Mutating a minibinder against a PucR family regulator

The target is a PucR family transcriptional regulator from Paenibacillus, possibly a single domain of it: MRRLWQRFAQEDKSGELQQTLQAYYEENGEQRRIAERLAIHRNTLRYRLQRIHEATGKDPKHFRDLYTLMTARWLSALGDKENGSSV

The starting binder: MSKKEIIAELEKTPEGRAILASFRAHIRQMISFGEAGLRVLFAARAAAENGELESEDDDIQDFINVSAEEREAYIKEYQEGVAALKKELQ

Backbone model:
């Protein structure tokens, strides 16, 4: 659902959580590689993943939750031309 | 309106067909992610069973440290998620 992604993006003012989720997906969930790519400590990565979970209700370490998050992102990228959302 | 009817409606236009192609590509990428993840989990489970109880990767170490029952439940749920996506393709 696009609403999930819009709420998450609004809470992620710096873009750090979105950058983290993108890296998570592109590095196949390999947290050592993600931390190296983002140039952050592993504890910071763990904190950001927890914040993604809190902001969205979805835990990227669980495959079905990751699917929901990445599908919401795909929907947002696909249909961003329209302004309002329906109820 | 059923999933089949929504797909049929989208196939009526070039724009709808492009959306369907993009969605299918997204699903294939998710399956690829899931299959790579399962290979890592299978290798970690085998390592734990062979008495290799330490890893330099914190996530692999966490997976090794839970009970065998918890590892199997996690793998099963992960497998079911990947299988559900494969059904989406056909």
């Amino acid at each position: 659902m696009r609403r999930l992604w819009q709420r998450f993006a609004q809470e992620d003012k710096s873009g750090e959580l979105q950058q983290t989720l993108q890296a998570y997906y592109e590095e196949n969930g390999e947290q050592r590689r993600i931390a190296e790519r983002l140039a952050i400590h592993r504890n910071t990565l763990r904190y950001r993943l927890q914040r993604i979970h809190e902001a969205t209700g979805k835990d990227p370490k669980h495959f079905r939750d990751l699917y929901t998050l990445m599908t919401a992102r795909w929907l947002s990228a696909l249909g961003d031309k329209e302004n309002g959302s329906s109820v | 309106m059923s999933k089949k009817e929504i797909i049929a409606e989208l196939e009526k236009t070039p724009e709808g067909r492009a959306i369907l192609a993009s969605f299918r590509a997204h699903i294939r990428q998710m399956i690829s992610f899931g299959e790579a993840g399962l290979r890592v989990l299978f290798a970690a489970r085998a390592a734990a069973e062979n008495g290799e109880l330490e890893s330099e990767d914190d996530d692999i170490q966490d997976f090794i440290n839970v009970s065998a029952e918890e590892r199997e439940a996690y793998i099963k749920e992960y497998q079911e998620g990947v299988a559900a996506l494969k059904k989406e393709l056909q």

Every structure and outcome here reflects a computed view of the interface, and none is a laboratory measurement.

Problem 1. The starting binder is our first incumbent, the design to beat. Is predicted binding preserved, improved or reduced following M30A and F33L, both in its second helix?

Solution. Greatly reduced. Binder M30 lies among target Y25, F63, L66, Y67 and M70, whereas alanine reaches only Y67. Leucine at 33 gives up phenylalanine's contacts with target Y24, Y25, G29 and F63. This largely hydrophobic patch probably needs more bulk, though the pair cannot apportion the blame.

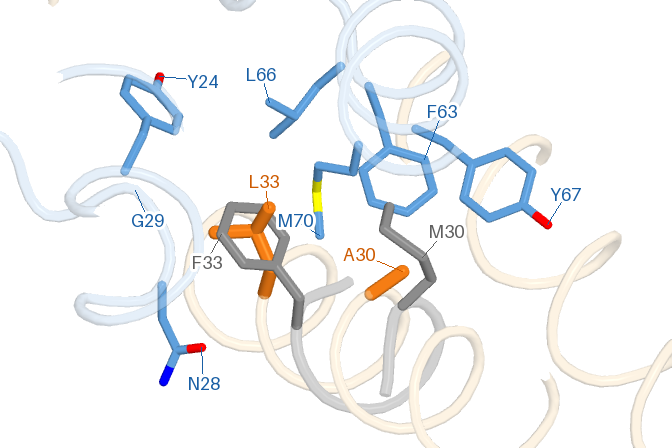
M30A and F33L near target Y24, F63, L66 and Y67, with old side chains gray, new ones orange and target residues blue. Each close-up shows one of several predicted models, with close polar atoms joined by dashes; the description keeps to bonds found in a majority of the models.

Problem 2. Is N65D, in the third helix, harmful or helpful to the modelled complex?

Solution. Neither, so the incumbent stays. The amide has no lasting contact with the target, and nor does the acid replacing it.

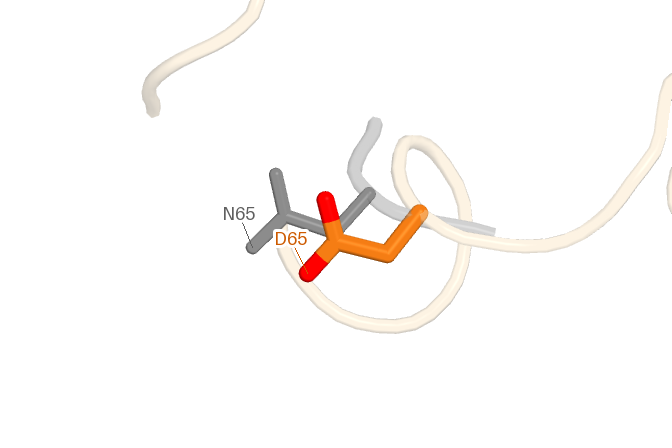
N65D, with no target residue close enough to draw.

Problem 3. How does D59G, also in the third helix, stack up against the incumbent on predicted binding?

Solution. Ahead of it, and D59G is carried forward. Binder D59 hydrogen-bonds to target Q31, which glycine only grazes. However, binder D57 now bonds to the backbone of target Q31 and R32, while binder E56 loses its salt bridge to R32. Removing a charged side chain may let this acidic stretch settle more favorably.

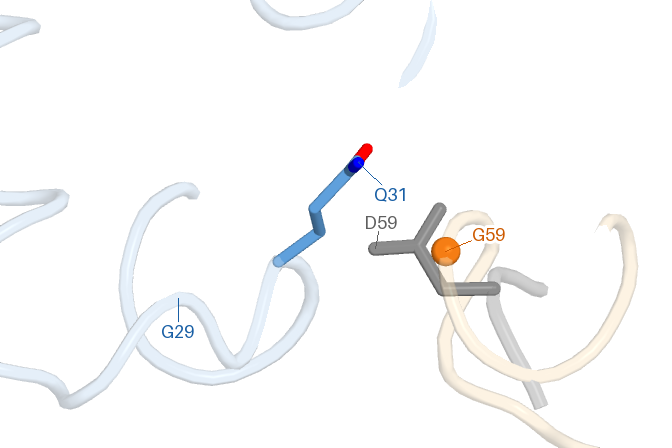
D59G beside target G29 and Q31.

Problem 4. If I27V goes into the second helix, is the complex expected to be more or less stable?

Solution. About equally stable, and we keep isoleucine. The shorter valine nearly loses contact with target Y67, suggesting that close packing here is dispensable.

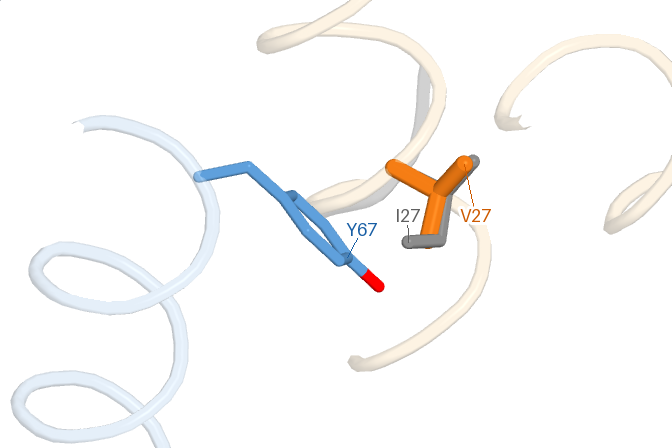
I27V beside target Y67.

Problem 5. May I ask whether L53E in a loop, together with Y74F in the fourth helix, is bad news for predicted binding?

Solution. No, neither good nor bad, and neither is kept. Position 53 has no steady target partner before or after. Phenylalanine at 74 still meets target H62 but, lacking tyrosine's hydroxyl, loses the hydrogen bond to the backbone of target K61, along with the packing there.

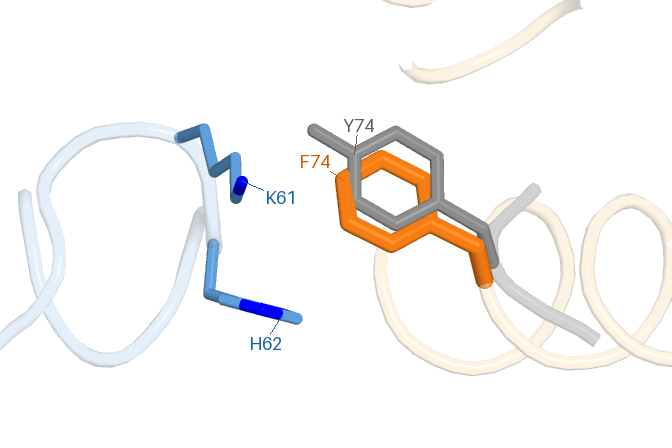
Y74F beside target K61 and H62.

Problem 6. Does Y74F alone preserve, improve or reduce predicted binding?

Solution. It reduces it. The contacts with target K61 disappear again, and binder Q29 also comes away from target Y25. The hydroxyl seems useful, but the contacts do not establish why its loss is tolerated alongside L53E.

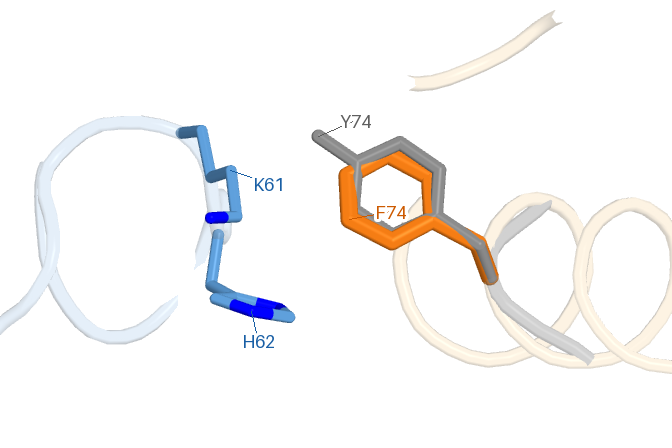
Y74F with target K61 and H62.

Problem 7. Is pairing L53E with N65D harmful or helpful to the computed complex?

Solution. Roughly neutral, so the incumbent stands. Neither site engages the target. Elsewhere, gains appear to offset losses: binder H26 and Q29 add hydrogen bonds to target Y25, while binder M30 and F33 shed some packing and D57 loses its bond to target Q31.

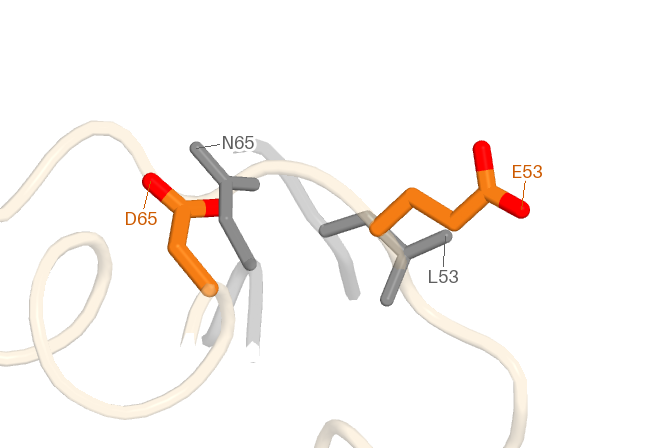
L53E and N65D, with no target residue within drawing range.

Problem 8. How does N65D alone compare on predicted binding, now that the incumbent carries G59?

Solution. Roughly level, and it is set aside. Binder D58 gains packing against target R42, but position 65 remains out of contact.

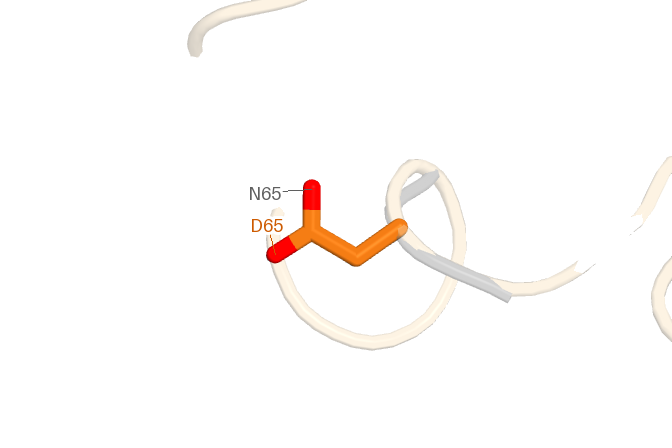
N65D, with no target residue nearby to show.

Problem 9. With D57Q in the loop before the third helix, is the modelled complex more or less stable?

Solution. Far less stable. Binder D57 nestles against target Q31 and R32 and hydrogen-bonds to their backbone, while glutamine merely brushes target E30. A short carboxylate is well suited to accepting bonds from backbone NH groups, and the longer, neutral side chain probably cannot match its geometry.

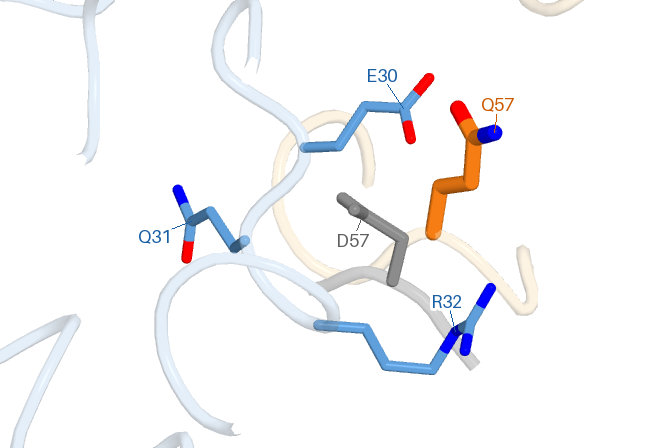
D57Q near target E30, Q31 and R32.

Problem 10. Would you say Q29L, in the second helix, is bad news for predicted binding?

Solution. Yes, very bad news. Binder Q29 rests against target Y25, which leucine hardly reaches. Glutamine's length and polar tip may both suit this spot, so an aromatic neighbor does not automatically call for a greasier residue.

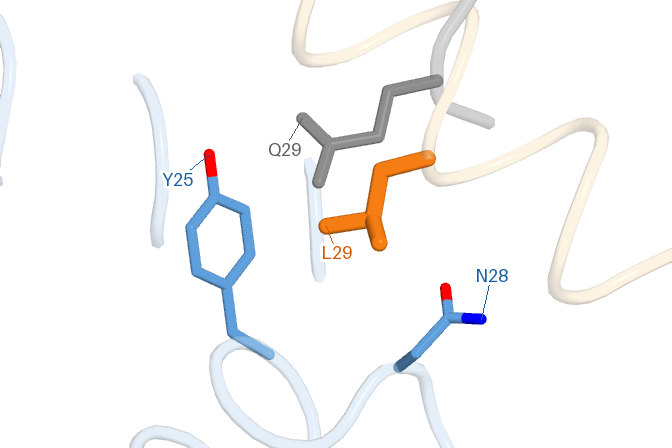
Q29L near target Y25 and N28.

Problem 11. Is predicted binding preserved, improved or reduced following F33L by itself?

Solution. Reduced. Leucine keeps target Y25, N28 and L66 but loses Y24, G29 and F63. A broad ring apparently spans this patch better. The steeper fall in the first trial suggests that M30A carries a cost too, although the incumbent differs.

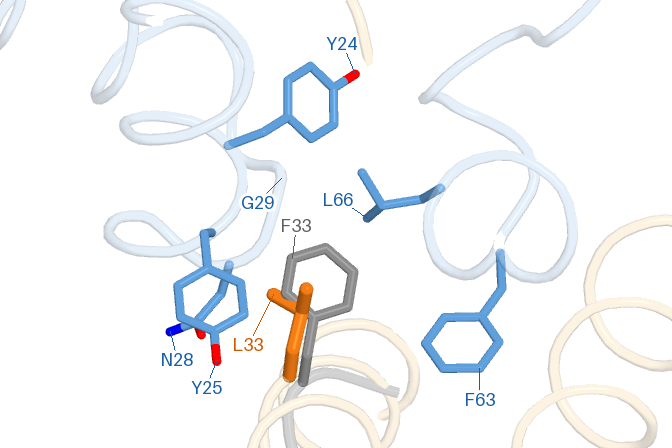
F33L among target Y24, Y25, N28, G29, F63 and L66.

Problem 12. Are F23K in the second helix and E56L in the loop jointly harmful or helpful to the predicted complex?

Solution. Very harmful. In the incumbent, F23 leans on target W74 and E56 skims target R32. The variant cannot be placed reliably, so its contacts are unknown. Exchanging aromatic packing for a charge is a plausible cause, but neither mutation is tested alone.

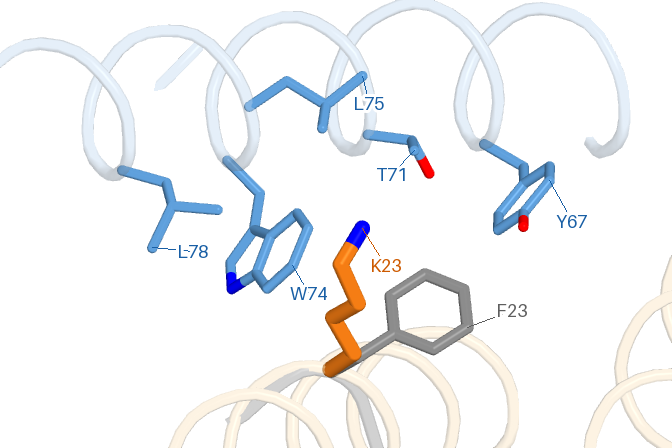
F23K laid onto the incumbent's pose, near target Y67, T71, W74 and L78.

Problem 13. Where does E77I, in the fourth helix, stand against the incumbent on predicted binding?

Solution. Ahead, and E77I joins D59G in the incumbent. Glutamate only grazes target H62 and R64, whereas isoleucine sits against H62, probably offering its ring a better nonpolar surface. Binder H26 and Q29 also gain hydrogen bonds to target Y25, though similar gains bring no advantage in trial 7.

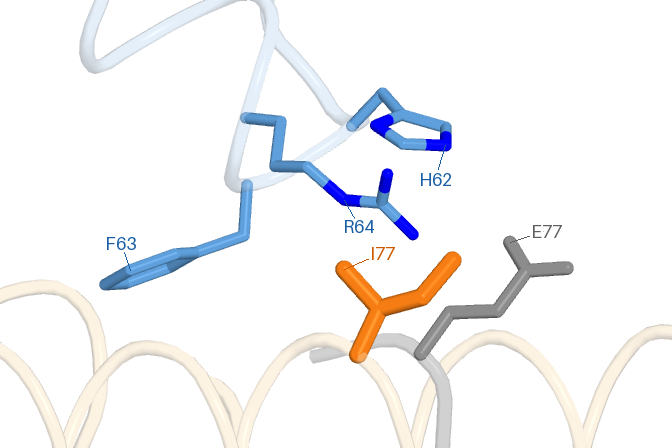
E77I near target H62, F63 and R64.

Problem 14. If Y74F goes into this incumbent, should we expect a more or less stable complex?

Solution. Far less stable, with no dependable placement for the variant. Binder Y74 here contacts target H62 without its earlier hydrogen bond to K61, so that bond cannot be the whole story. The contacts leave the size of this loss unexplained.

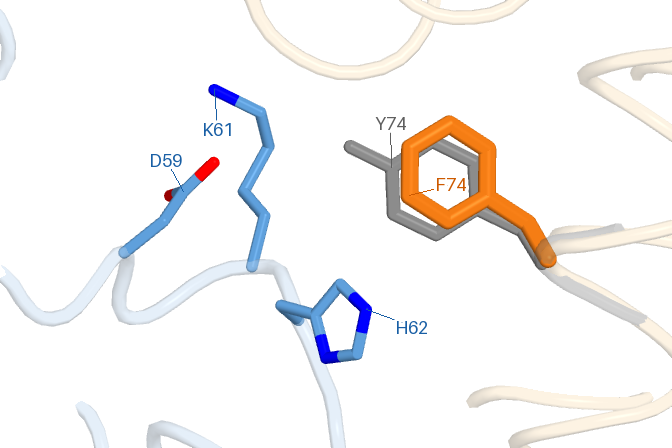
Y74F laid onto the incumbent's pose, near target D59, K61 and H62.

Problem 15. With I77 in the binder, does N65D harm or help the modelled complex?

Solution. Neither, and asparagine stays. Position 65 still finds no partner, and binder H26 slips off target W74 at no evident cost.

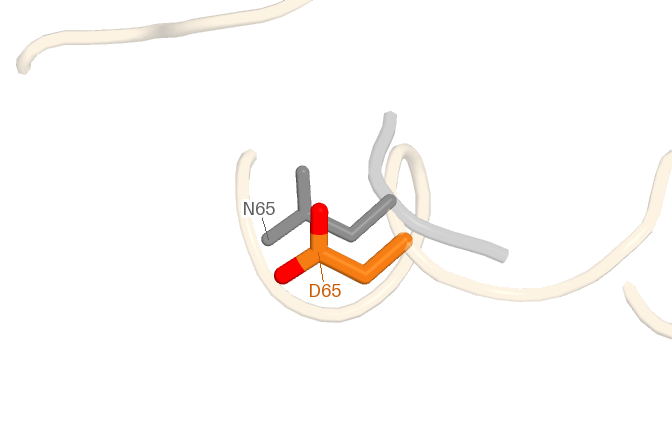
N65D, with the target too distant to draw.

Problem 16. How does I19V, in the second helix, measure up to the incumbent on predicted binding?

Solution. Roughly level, so isoleucine remains. Both side chains touch target W74 and L78, and the smaller branched hydrophobe seems sufficient.

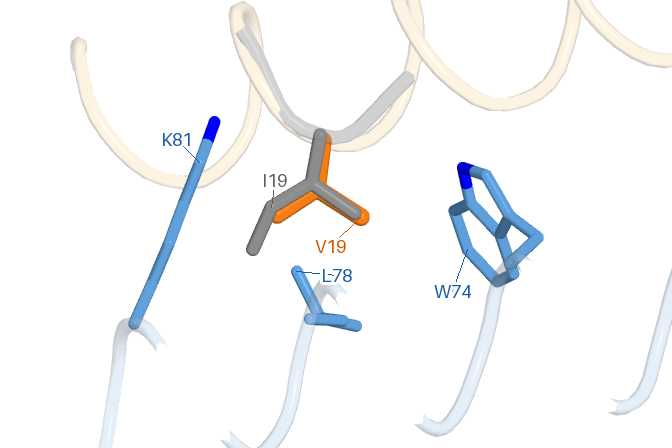
I19V near target W74, L78 and K81.

Problem 17. Do L53E and G59N together make the computed complex more or less stable?

Solution. More stable, and both are carried forward. Where glycine scarcely meets target Q31, asparagine lies against it and hydrogen-bonds to the backbone of target G29 and Q31. Binder F33 also regains target F63. Unlike the original aspartate, asparagine is neutral and can donate hydrogen bonds, which may suit this backbone. Binder E53 has no steady contact, making N59 the likelier contributor, but this trial does not isolate it.

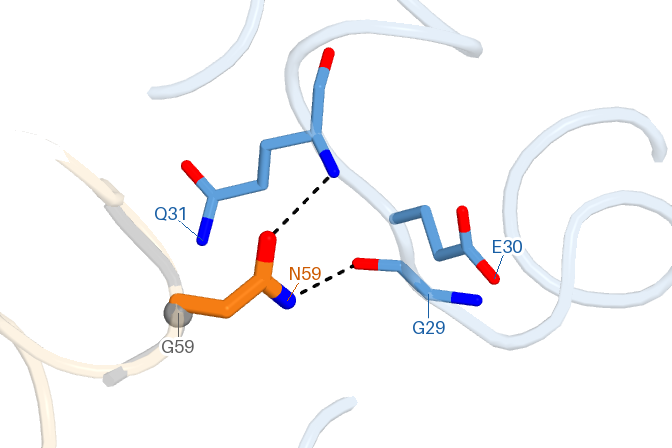
G59N beside target G29, E30 and Q31.

Problem 18. Tell me, if you will, is D62Y in the third helix bad news for predicted binding?

Solution. Yes, it is bad news. Binder D62 hydrogen-bonds to target Q31 and forms a salt bridge with target R46. Tyrosine trades these for packing against target K61, and binder N59 loses its bond to Q31. The added bulk apparently cannot replace a well-placed charge.

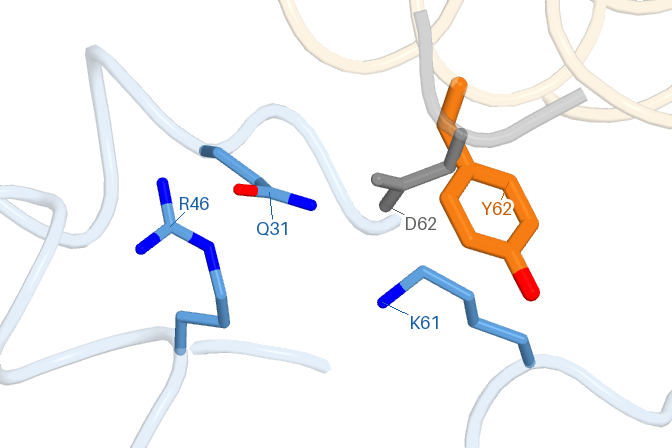
D62Y near target Q31, R46 and K61.

Problem 19. Is predicted binding preserved, improved or reduced following F33W and A36S in the second helix?

Solution. Preserved, and the incumbent is unchanged. Tryptophan covers much the same patch as phenylalanine, adding target Y25 and losing G29, while serine meets target N28 as alanine does. This fits a preference for a large aromatic at 33.

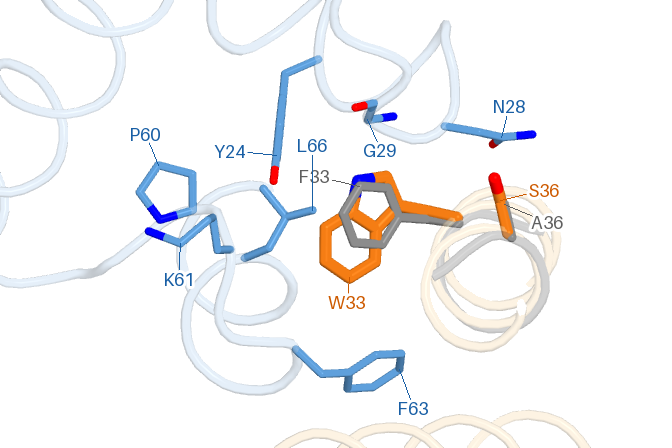
F33W and A36S near target Y24, N28, G29, F63 and L66.

The best design carries L53E, D59N and E77I relative to the start. It is predicted to bind far better than the starting binder, with a confidently modelled interface.

Its sequence: MSKKEIIAELEKTPEGRAILASFRAHIRQMISFGEAGLRVLFAARAAAENGEEESEDDNIQDFINVSAEEREAYIKIYQEGVAALKKELQ

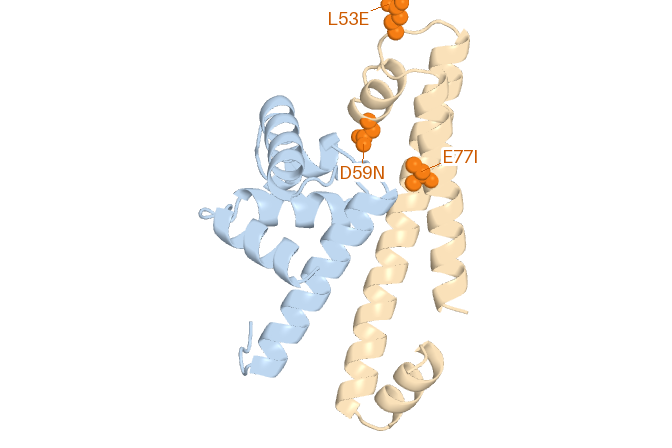
The whole final complex, with the target pale blue, the binder pale orange and side chains that differ from the start as orange spheres.

What, then, does this target want? Along the binder's second helix, the predictions favor substantial hydrophobic side chains against target Y24, Y25, F63, L66 and Y67: an aromatic at 33 and probably methionine at 30. They also favor glutamine at 29 beside target Y25 and, less certainly, phenylalanine at 23 against target W74. In the fourth helix, they favor tyrosine at 74 and isoleucine at 77, both against target H62.

Around target G29 to R32, the predictions favor short polar side chains: aspartate at binder 57, probably asparagine at 59, and aspartate at 62, which also pairs with target R46. They tolerate valine at binder 19 or 27 and aspartate at 65. They argue against shrinking 30 and 33 together, placing leucine at 29 or 33, removing the hydroxyl at 74, combining F23K with E56L, or giving up the acids through D57Q or D62Y.